Mutations in a minibinder against a TusE/DsrC/DsvC family protein

The target is a TusE/DsrC/DsvC family sulfur relay protein from Peptococcaceae.

Target sequence: MSRFNILGSQIRRHYLYLGAICVEDEKIWQEMTECILTKEGIDPITPRHREIMAFLRQYYLERQRSPSVREICAQTNSTSGDFFALFSDWPHTLFVINSIVSQVLGIPFWHTEQD

Starting binder sequence: NYSDEQLDLPQELFNAVVSLYPPESREEARAILKEAGKDAIAPLNAILKSDKLNEAAKEELKKVIAELQQ

Here is the predicted structure of the unmutated complex.
């Protein structure tokens, strides 16, 4: 099957909408984020990728939302150019982040039923 | 270099772009993008030019951009 443009619902067909456990369990977080990054064409996954994903996890545990690119860069001491080189250019990186966050919420990426 | 609009784009606006594709979220997503106003046009056009959206999502995004330009 061909890889298609990232829309959160189609990535979710490969996962069971894991819910809060995936951010609370560091091993599940690492496995999930590396799977998503690989499916989005980010390979090899380097220690720097893992460092930034660990920041995203901590931010979510503390704030219950995703950081903006500016917040990520400021907190990880990255330029925006270095960040997008690691994760893919804008806007594809934002698809990747949203795909990860939807797994944390345990719901379809594009909406919440009662929100 | 990346613009302030690209770096500061709130994830909820980007989520609204992705949410234009499914019919069940489309009207809510459209309302969110229209409320963002004309300042959203530049990043929305950049997303449209990417090959990251399927054709149905592209068509809905084009409609929103046209409405914002009026």
């Amino acid at each position: 099957m061909s890889r298609f443009n990232i829309l959160g619902s189609q990535i979710r067909r490969h996962y069971l909408y894991l819910g809060a456990i995936c951010v609370e369990d560091e091993k599940i977080w690492q496995e999930m984020t590396e799977c998503i990054l690989t499916k989005e064409g980010i390979d090899p996954i380097t220690p720097r990728h893992r460092e930034i994903m660990a920041f995203l996890r901590q931010y979510y545990l503390e704030r219950q939302r995703s950081p903006s690119v500016r917040e990520i860069c400021a907190q990880t001491n990255s330029t925006s150019g270095d960040f997008f080189a690691l994760f893919s250019d804008w806007p594809h990186t934002l698809f990747v982040i949203n795909s990860i966050v939807s797994q944390v919420l345990g719901i379809p990426f594009w909406h919440t039923e009662q929100d | 270099n990346y613009s302030d609009e690209q770096l500061d784009l709130p994830q909820e606006l980007f989520n609204a772009v992705v949410s234009l594709y499914p019919p069940e979220s489309r009207e809510e997503a459209r309302a969110i993008l229209k409320e963002a106003g004309k300042d959203a046009i530049a990043p929305l056009n950049a997303i449209l030019k990417s090959d990251k959206l399927n054709e149905a999502a592209k068509e809905e995004l084009k409609k929103v951009i046209a409405e914002l330009q009026q």

All structures and outcomes described here are computed predictions, and none has been tested experimentally.

The first mutant has isoleucine in place of Val18 and proline in place of both Ala42 and Asp51, a change predicted to be affinity-neutral. Val18, in helix 1, lies against target Phe95 and Phe109, whereas isoleucine keeps only Phe95. Neither proline engages the target. As the binder shifts, its Ile47 gains target Leu94 and its Ser50 leaves target Pro91, so gains and losses may cancel. The starting design remains the current lead.

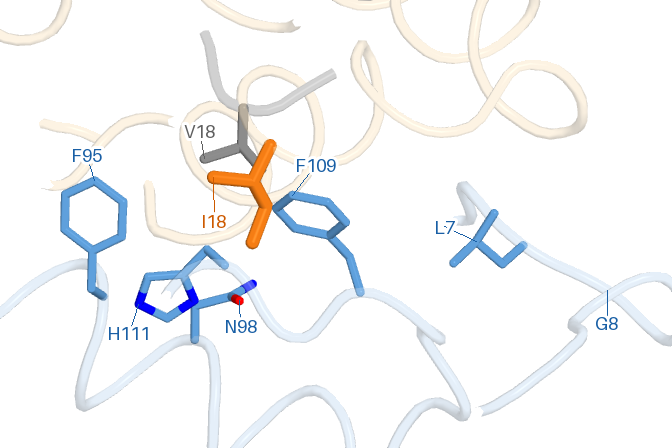
Isoleucine in place of Val18 near target Phe95 and Phe109, with the old side chain gray, the new one orange and target residues blue. Here and below, any dashes link polar atoms that lie close in one sampled model; a bond that most other predictions lack is treated as absent in the text.

With phenylalanine in place of Gln11 and aspartate in place of Ser25, the binder is predicted to lose affinity. Gln11 rests against target Ser66 and Ile97, while Ser25 has no lasting contact. A rigid ring may fit poorly where a flexible amide sat, but the mutant cannot be placed reliably on the target.

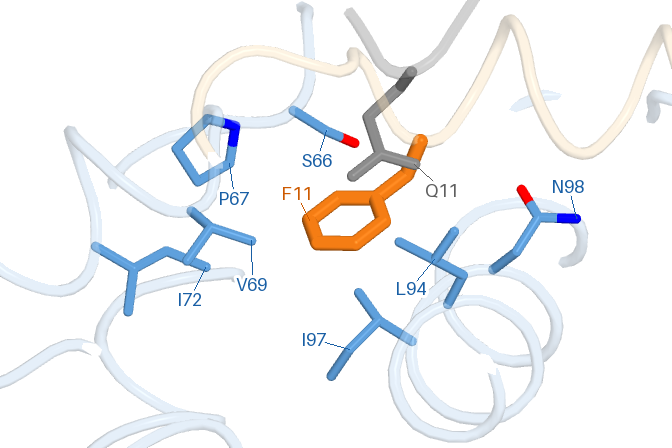
Phenylalanine in place of Gln11, near target Ser66, Val69 and Ile97.

Arginine in place of Tyr2, histidine in place of Phe14 and phenylalanine in place of Tyr21 greatly reduce modelled target engagement. Tyr2 contacts target Ser80, Phe84 and Trp90 and hydrogen-bonds to Asp89; Phe14 covers target Leu94, Phe95 and Asn98. Tyr21 has no steady partner. The new arrangement is uncertain, but more polar side chains plausibly suit these largely hydrophobic patches less well.

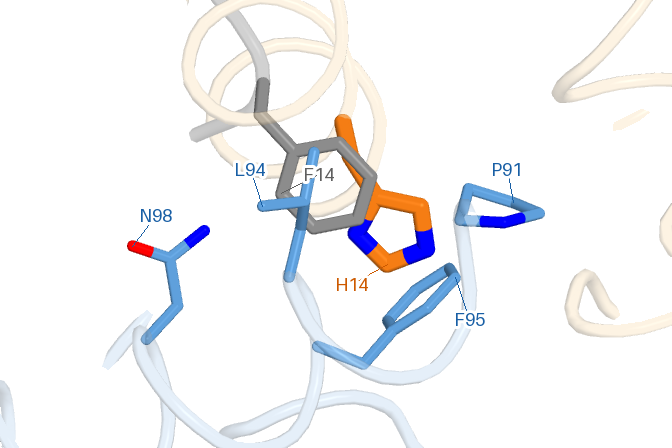
Histidine in place of Phe14, overlaid on the earlier pose near target Leu94 and Phe95.

Versus the current lead, the mutant with threonine in place of Ile47, arginine in place of Lys52 and phenylalanine in place of Leu53 is expected to bind far more weakly. Ile47 lies against target Trp90, and the two loop residues against target Phe95. Packing on both rings may be disturbed, though no dependable complex emerges to show this.

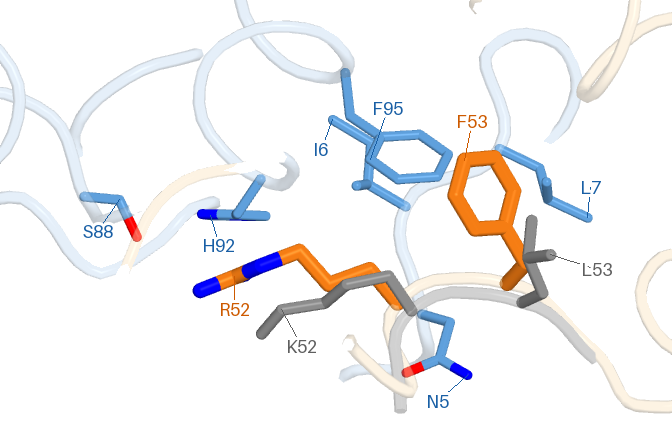
Arginine and phenylalanine in place of Lys52 and Leu53, overlaid on the earlier pose near target His92 and Phe95.

For proline in place of Asp4, glutamate in place of Pro43 and asparagine in place of Lys52, the prediction is greatly weakened binding. Proline cannot reproduce the salt bridge from Asp4 to target Arg70, and asparagine offers target Phe95 less hydrocarbon than lysine does. Pro43 has no steady contact in the current lead. With the mutant's position unresolved, these causes cannot be separated.

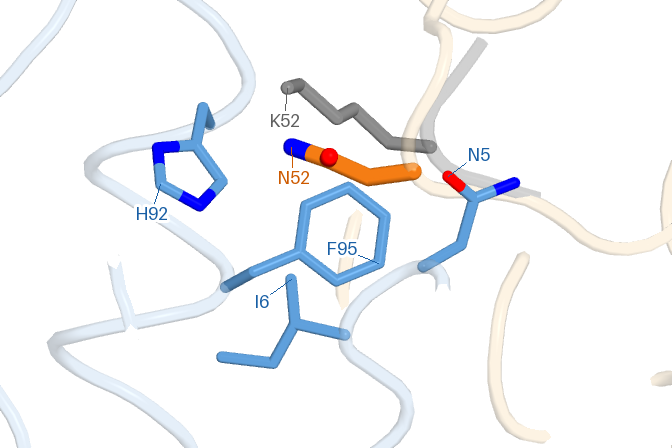
Asparagine in place of Lys52, overlaid on the earlier pose near target His92 and Phe95.

Built from the current lead, the mutant with proline in place of Glu55 and isoleucine in place of Ala56 is predicted to be the stronger binder. Neither original residue engages the target; afterward, Pro55 only grazes target Gln114 and Ile56 has no partner. These contacts do not explain the gain, which might arise within helix 4. Both mutations are carried forward.

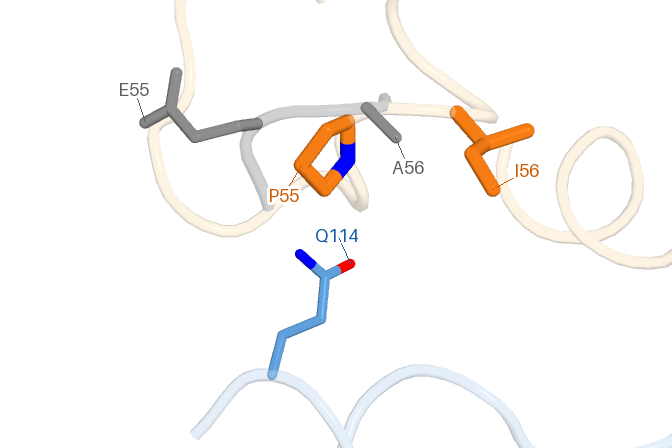
Proline and isoleucine in place of Glu55 and Ala56, with target Gln114.

Phenylalanine in place of Leu7 with leucine in place of Ala46 is computed to be a strongly affinity-reducing change. Leu7 sits among target Val69, Arg70 and Phe84, making backbone hydrogen bonds to the first two, and Ala46 meets target Trp90. A ring at position 7 might crowd this close approach, but the mutant has no reliable placement.

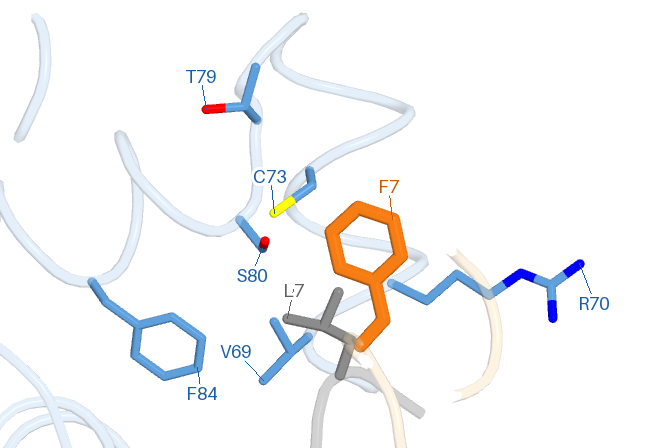
Phenylalanine in place of Leu7, near target Val69, Arg70 and Phe84.

With tryptophan in place of Asp4 and methionine in place of Val18, the binder loses much of its predicted affinity. Tryptophan removes the charge that pairs with target Arg70, and methionine lengthens a side chain already touching target Phe95. Either could contribute, and the resulting geometry is uncertain.

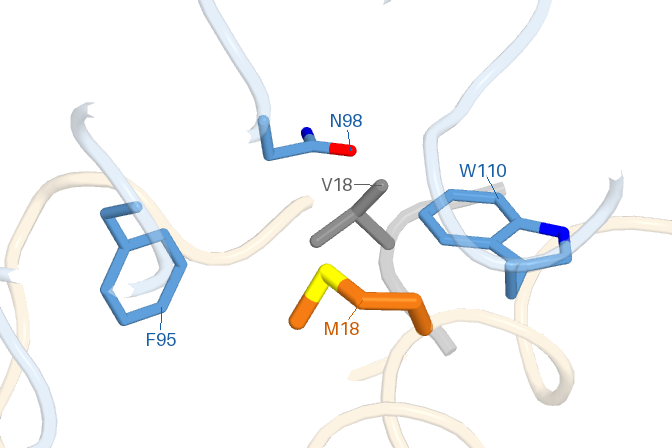
Methionine in place of Val18, near target Phe95, Asn98 and Trp110.

Glutamate in place of Gln6, arginine in place of Asn15 and asparagine in place of Gln69 sharply reduce modelled engagement. Gln6 meets target Trp90 through packing and a backbone hydrogen bond, Asn15 hydrogen-bonds to target Asn98, and Gln69 has no partner. Charges may be unwelcome at these neutral contacts, although no trustworthy pose supports that inference.

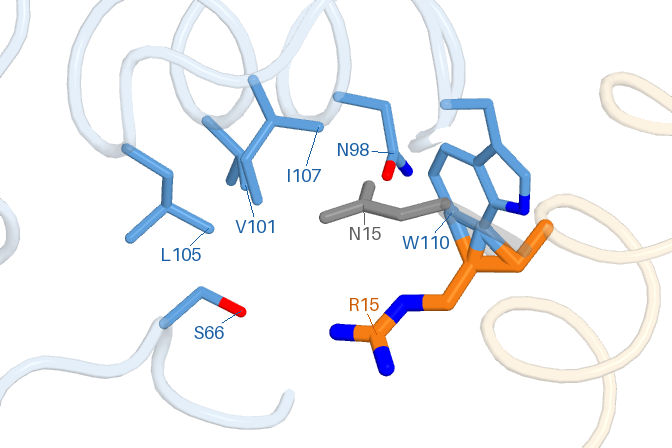
Arginine in place of Asn15, near target Asn98, Val101 and Trp110.

Compared with the current lead, the mutant with alanine in place of Asn15 and aspartate in place of Asn54 is expected to be the weaker binder. The hydrogen bond from position 15 to target Asn98 gives way to a glancing contact, and position 54 leaves target Gln114. The binder also shifts, and its Tyr2 stops packing against target Asp89. These losses may add up.

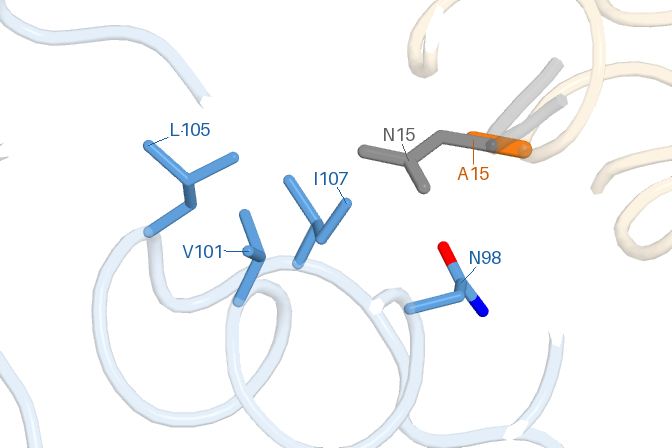
Alanine in place of Asn15, near target Asn98 and Val101.

For phenylalanine in place of Tyr2, glutamate in place of Asp4 and glutamine in place of Leu53, predicted binding is far weaker. Phenylalanine lacks the hydroxyl that may bond Tyr2 to target Asp89, glutamate lengthens the acid facing target Arg70, and glutamine puts an amide beside target Phe95. The pose is undetermined, but keeping the ring and the charge is evidently insufficient in this combination.

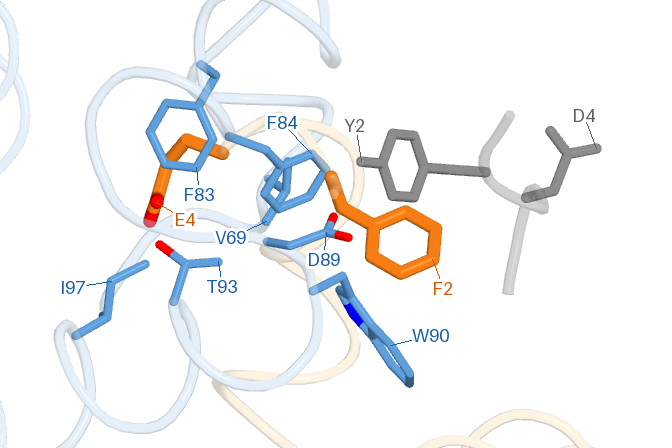
Phenylalanine and glutamate in place of Tyr2 and Asp4, overlaid on the earlier pose near target Phe84, Asp89 and Trp90.

Giving the current lead valine in place of Leu13, glutamate in place of Ala46 and alanine in place of Leu48 yields a stronger predicted binder. Glu46 keeps alanine's contact with target Trp90, presumably through its methylene groups, while positions 13 and 48 stay off the interface. Elsewhere, binder Leu7 gains target Ser80, binder Pro43 reaches target Trp90, and binder Lys52 forms a salt bridge with target Glu40. The benefit may therefore be partly indirect. All three mutations are kept.

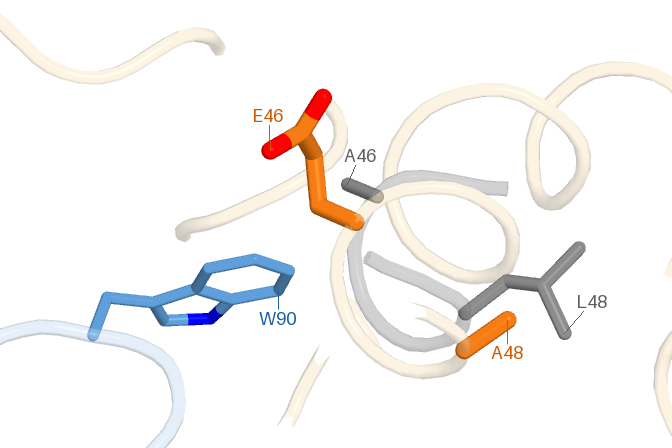
Glutamate and alanine in place of Ala46 and Leu48, with target Trp90.

Arginine in place of Pro10, isoleucine in place of Leu33 and proline in place of Asp51 are together predicted to enhance affinity. Unlike Pro10, Arg10 lies against target Trp90, where its charged group could interact favorably with the ring. Pro51 newly brushes target His92, and position 33 remains unengaged. The binder shifts: its Tyr2 leaves target Asp89 and Trp90 for a backbone hydrogen bond with Ser80, its Asn1 bonds to the backbone of target Gly81, and its Asp4 adds packing against target Arg70. Pro51 appeared earlier in a neutral mutant, which makes Arg10 a plausible but unisolated cause. This mutant becomes the current lead.

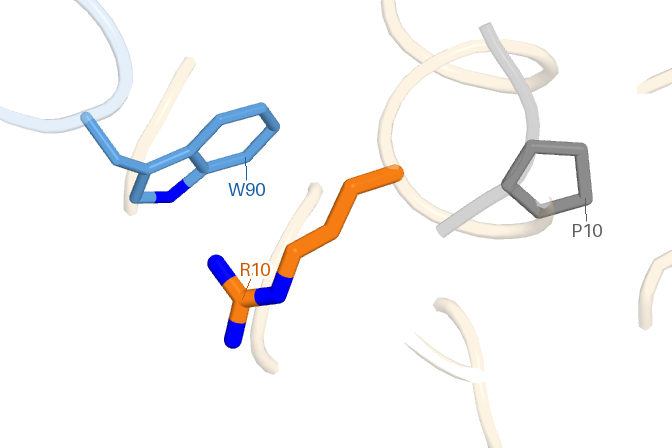
Arginine in place of Pro10 beside target Trp90, with the old binder overlaid on the new pose.

With leucine in place of Asp8, valine in place of Lys52 and methionine in place of Leu53, computed affinity falls steeply. The new residues cannot form the salt bridges from Asp8 to target Arg70 and from Lys52 to target Glu40, and two contacts with target Phe95 are altered. No clear binding mode emerges, suggesting that hydrocarbon substitutes poorly for these charge pairs.

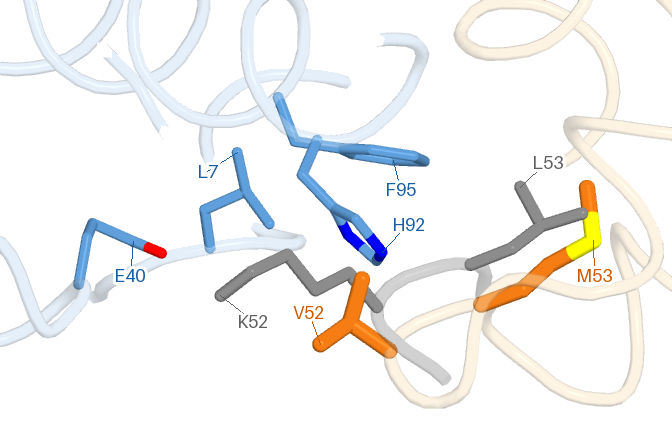
Valine and methionine in place of Lys52 and Leu53, overlaid on the earlier pose near target Glu40 and Phe95.

Against the current lead, the mutant with methionine in place of Leu7, asparagine in place of Pro22 and tryptophan in place of Leu53 is expected to be much the weaker binder. In a shifted pose, position 7 keeps target Ser80 but trades Phe84 for Val69 and Arg70. Trp53 retains target Phe95, and position 22 stays unengaged. Leucine may fit both sites better, though the contacts hardly explain so large a loss.

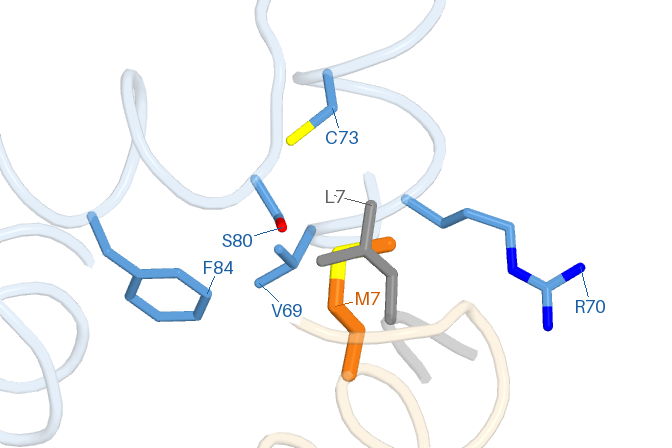
Methionine in place of Leu7, near target Val69, Arg70, Ser80 and Phe84.

For tyrosine in place of Phe14, histidine in place of Asn15 and asparagine in place of Lys52, the prediction is weakened binding. Tyr14 keeps target Leu94, Phe95 and Asn98, adding a hydrogen bond to the last. Position 15 moves its faint contact from target Phe109 and Trp110 to Asn98, and binder Tyr21 reaches target Trp110 as the pose shifts. Asn52 still meets target Phe95, but its link to target Glu40 is now only a hydrogen bond. Losing the salt bridge may outweigh the additions.

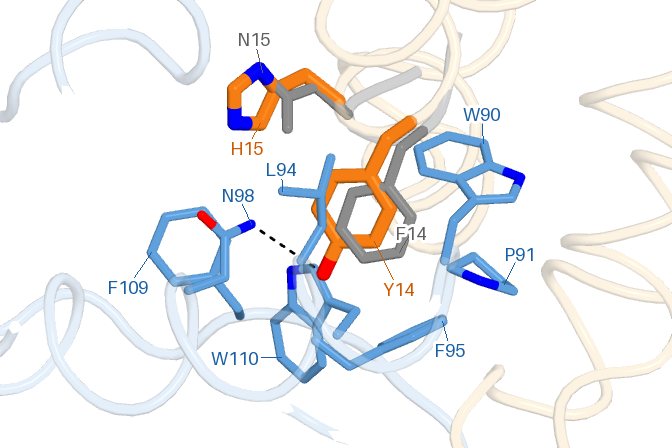
Tyrosine and histidine in place of Phe14 and Asn15, near target Leu94, Phe95 and Asn98.

Made from the current lead, the mutant with alanine in place of Lys49 and arginine in place of Lys58 is modelled as neither stronger nor weaker. Neither position engages the target before or after, which fits the result. The mutations are not kept.

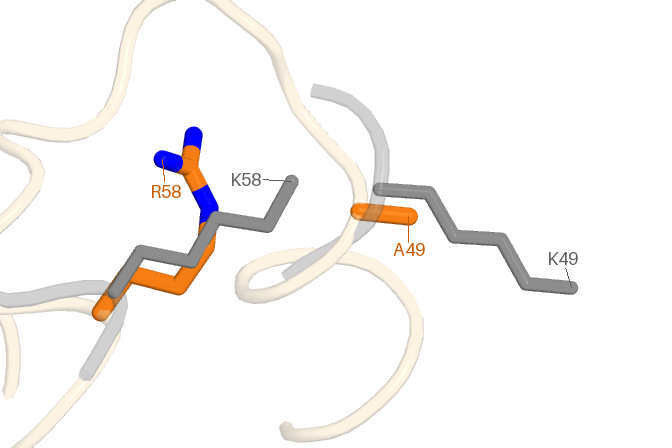
Alanine and arginine in place of Lys49 and Lys58, with no target residue near enough to draw.

Serine in place of both Asn1 and Ile47, with tyrosine in place of Asp4, greatly reduces predicted engagement. The original residues bond to the backbone of target Gly81, rest on target Trp90 and pair with target Arg70, respectively. The mutant's placement is unreliable, but lost charge and lost hydrophobic surface are both plausible causes.

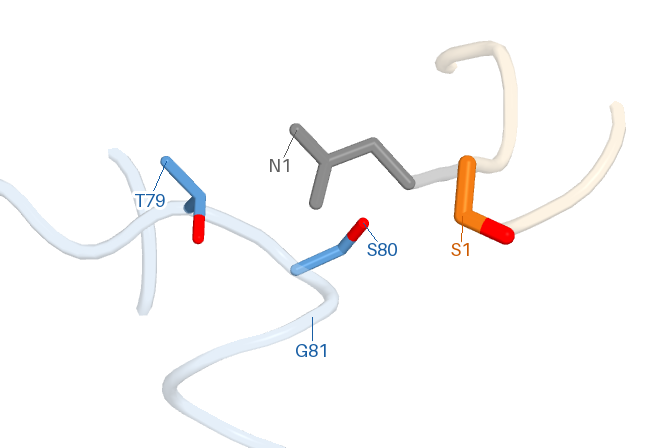
Serine in place of Asn1, overlaid on the earlier pose near target Thr79, Ser80 and Gly81.

The best design overall carries Arg10, Val13, Ile33, Glu46, Ala48, Pro51, Pro55 and Ile56. It is predicted to bind far better than the starting design, with a confidently modelled interface.

Final binder sequence: NYSDEQLDLRQEVFNAVVSLYPPESREEARAIIKEAGKDAIAPLNEIAKSPKLNPIAKEELKKVIAELQQ

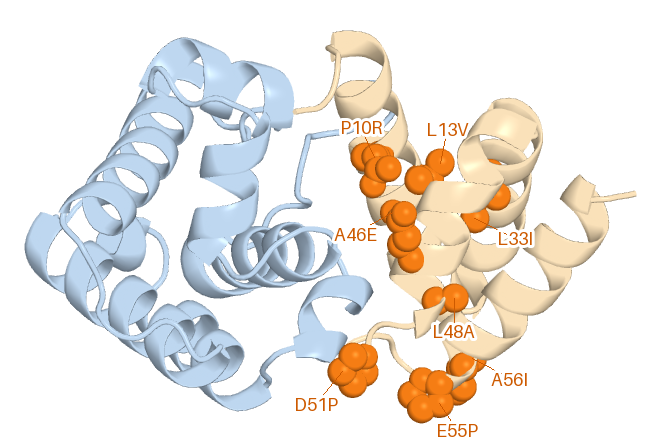
The final complex, with the target pale blue, the binder pale orange and side chains that differ from the start as orange spheres.

The predictions favor a binder that covers the target's aromatic side chains. In the best design, binder Tyr2 and Leu7 meet target Ser80 and Phe84. Binder Arg10, Pro43, Glu46 and Ile47 surround target Trp90, which accepts long charged side chains alongside nonpolar ones, and Glu46 also hydrogen-bonds to it. Binder Phe14, Ser50, Lys52 and Leu53 gather on target Phe95. The favored polar anchors are aspartates at binder positions 4 and 8 for target Arg70, lysine at 52 for target Glu40, and glutamine at 11 for the backbone of target Val69.

The predictions disfavor removing those charges, replacing the leucines at 7 and 53, adding a ring at 11, or putting small polar residues at 47. Because every mutation was tested alongside others, these preferences for individual positions remain inferences.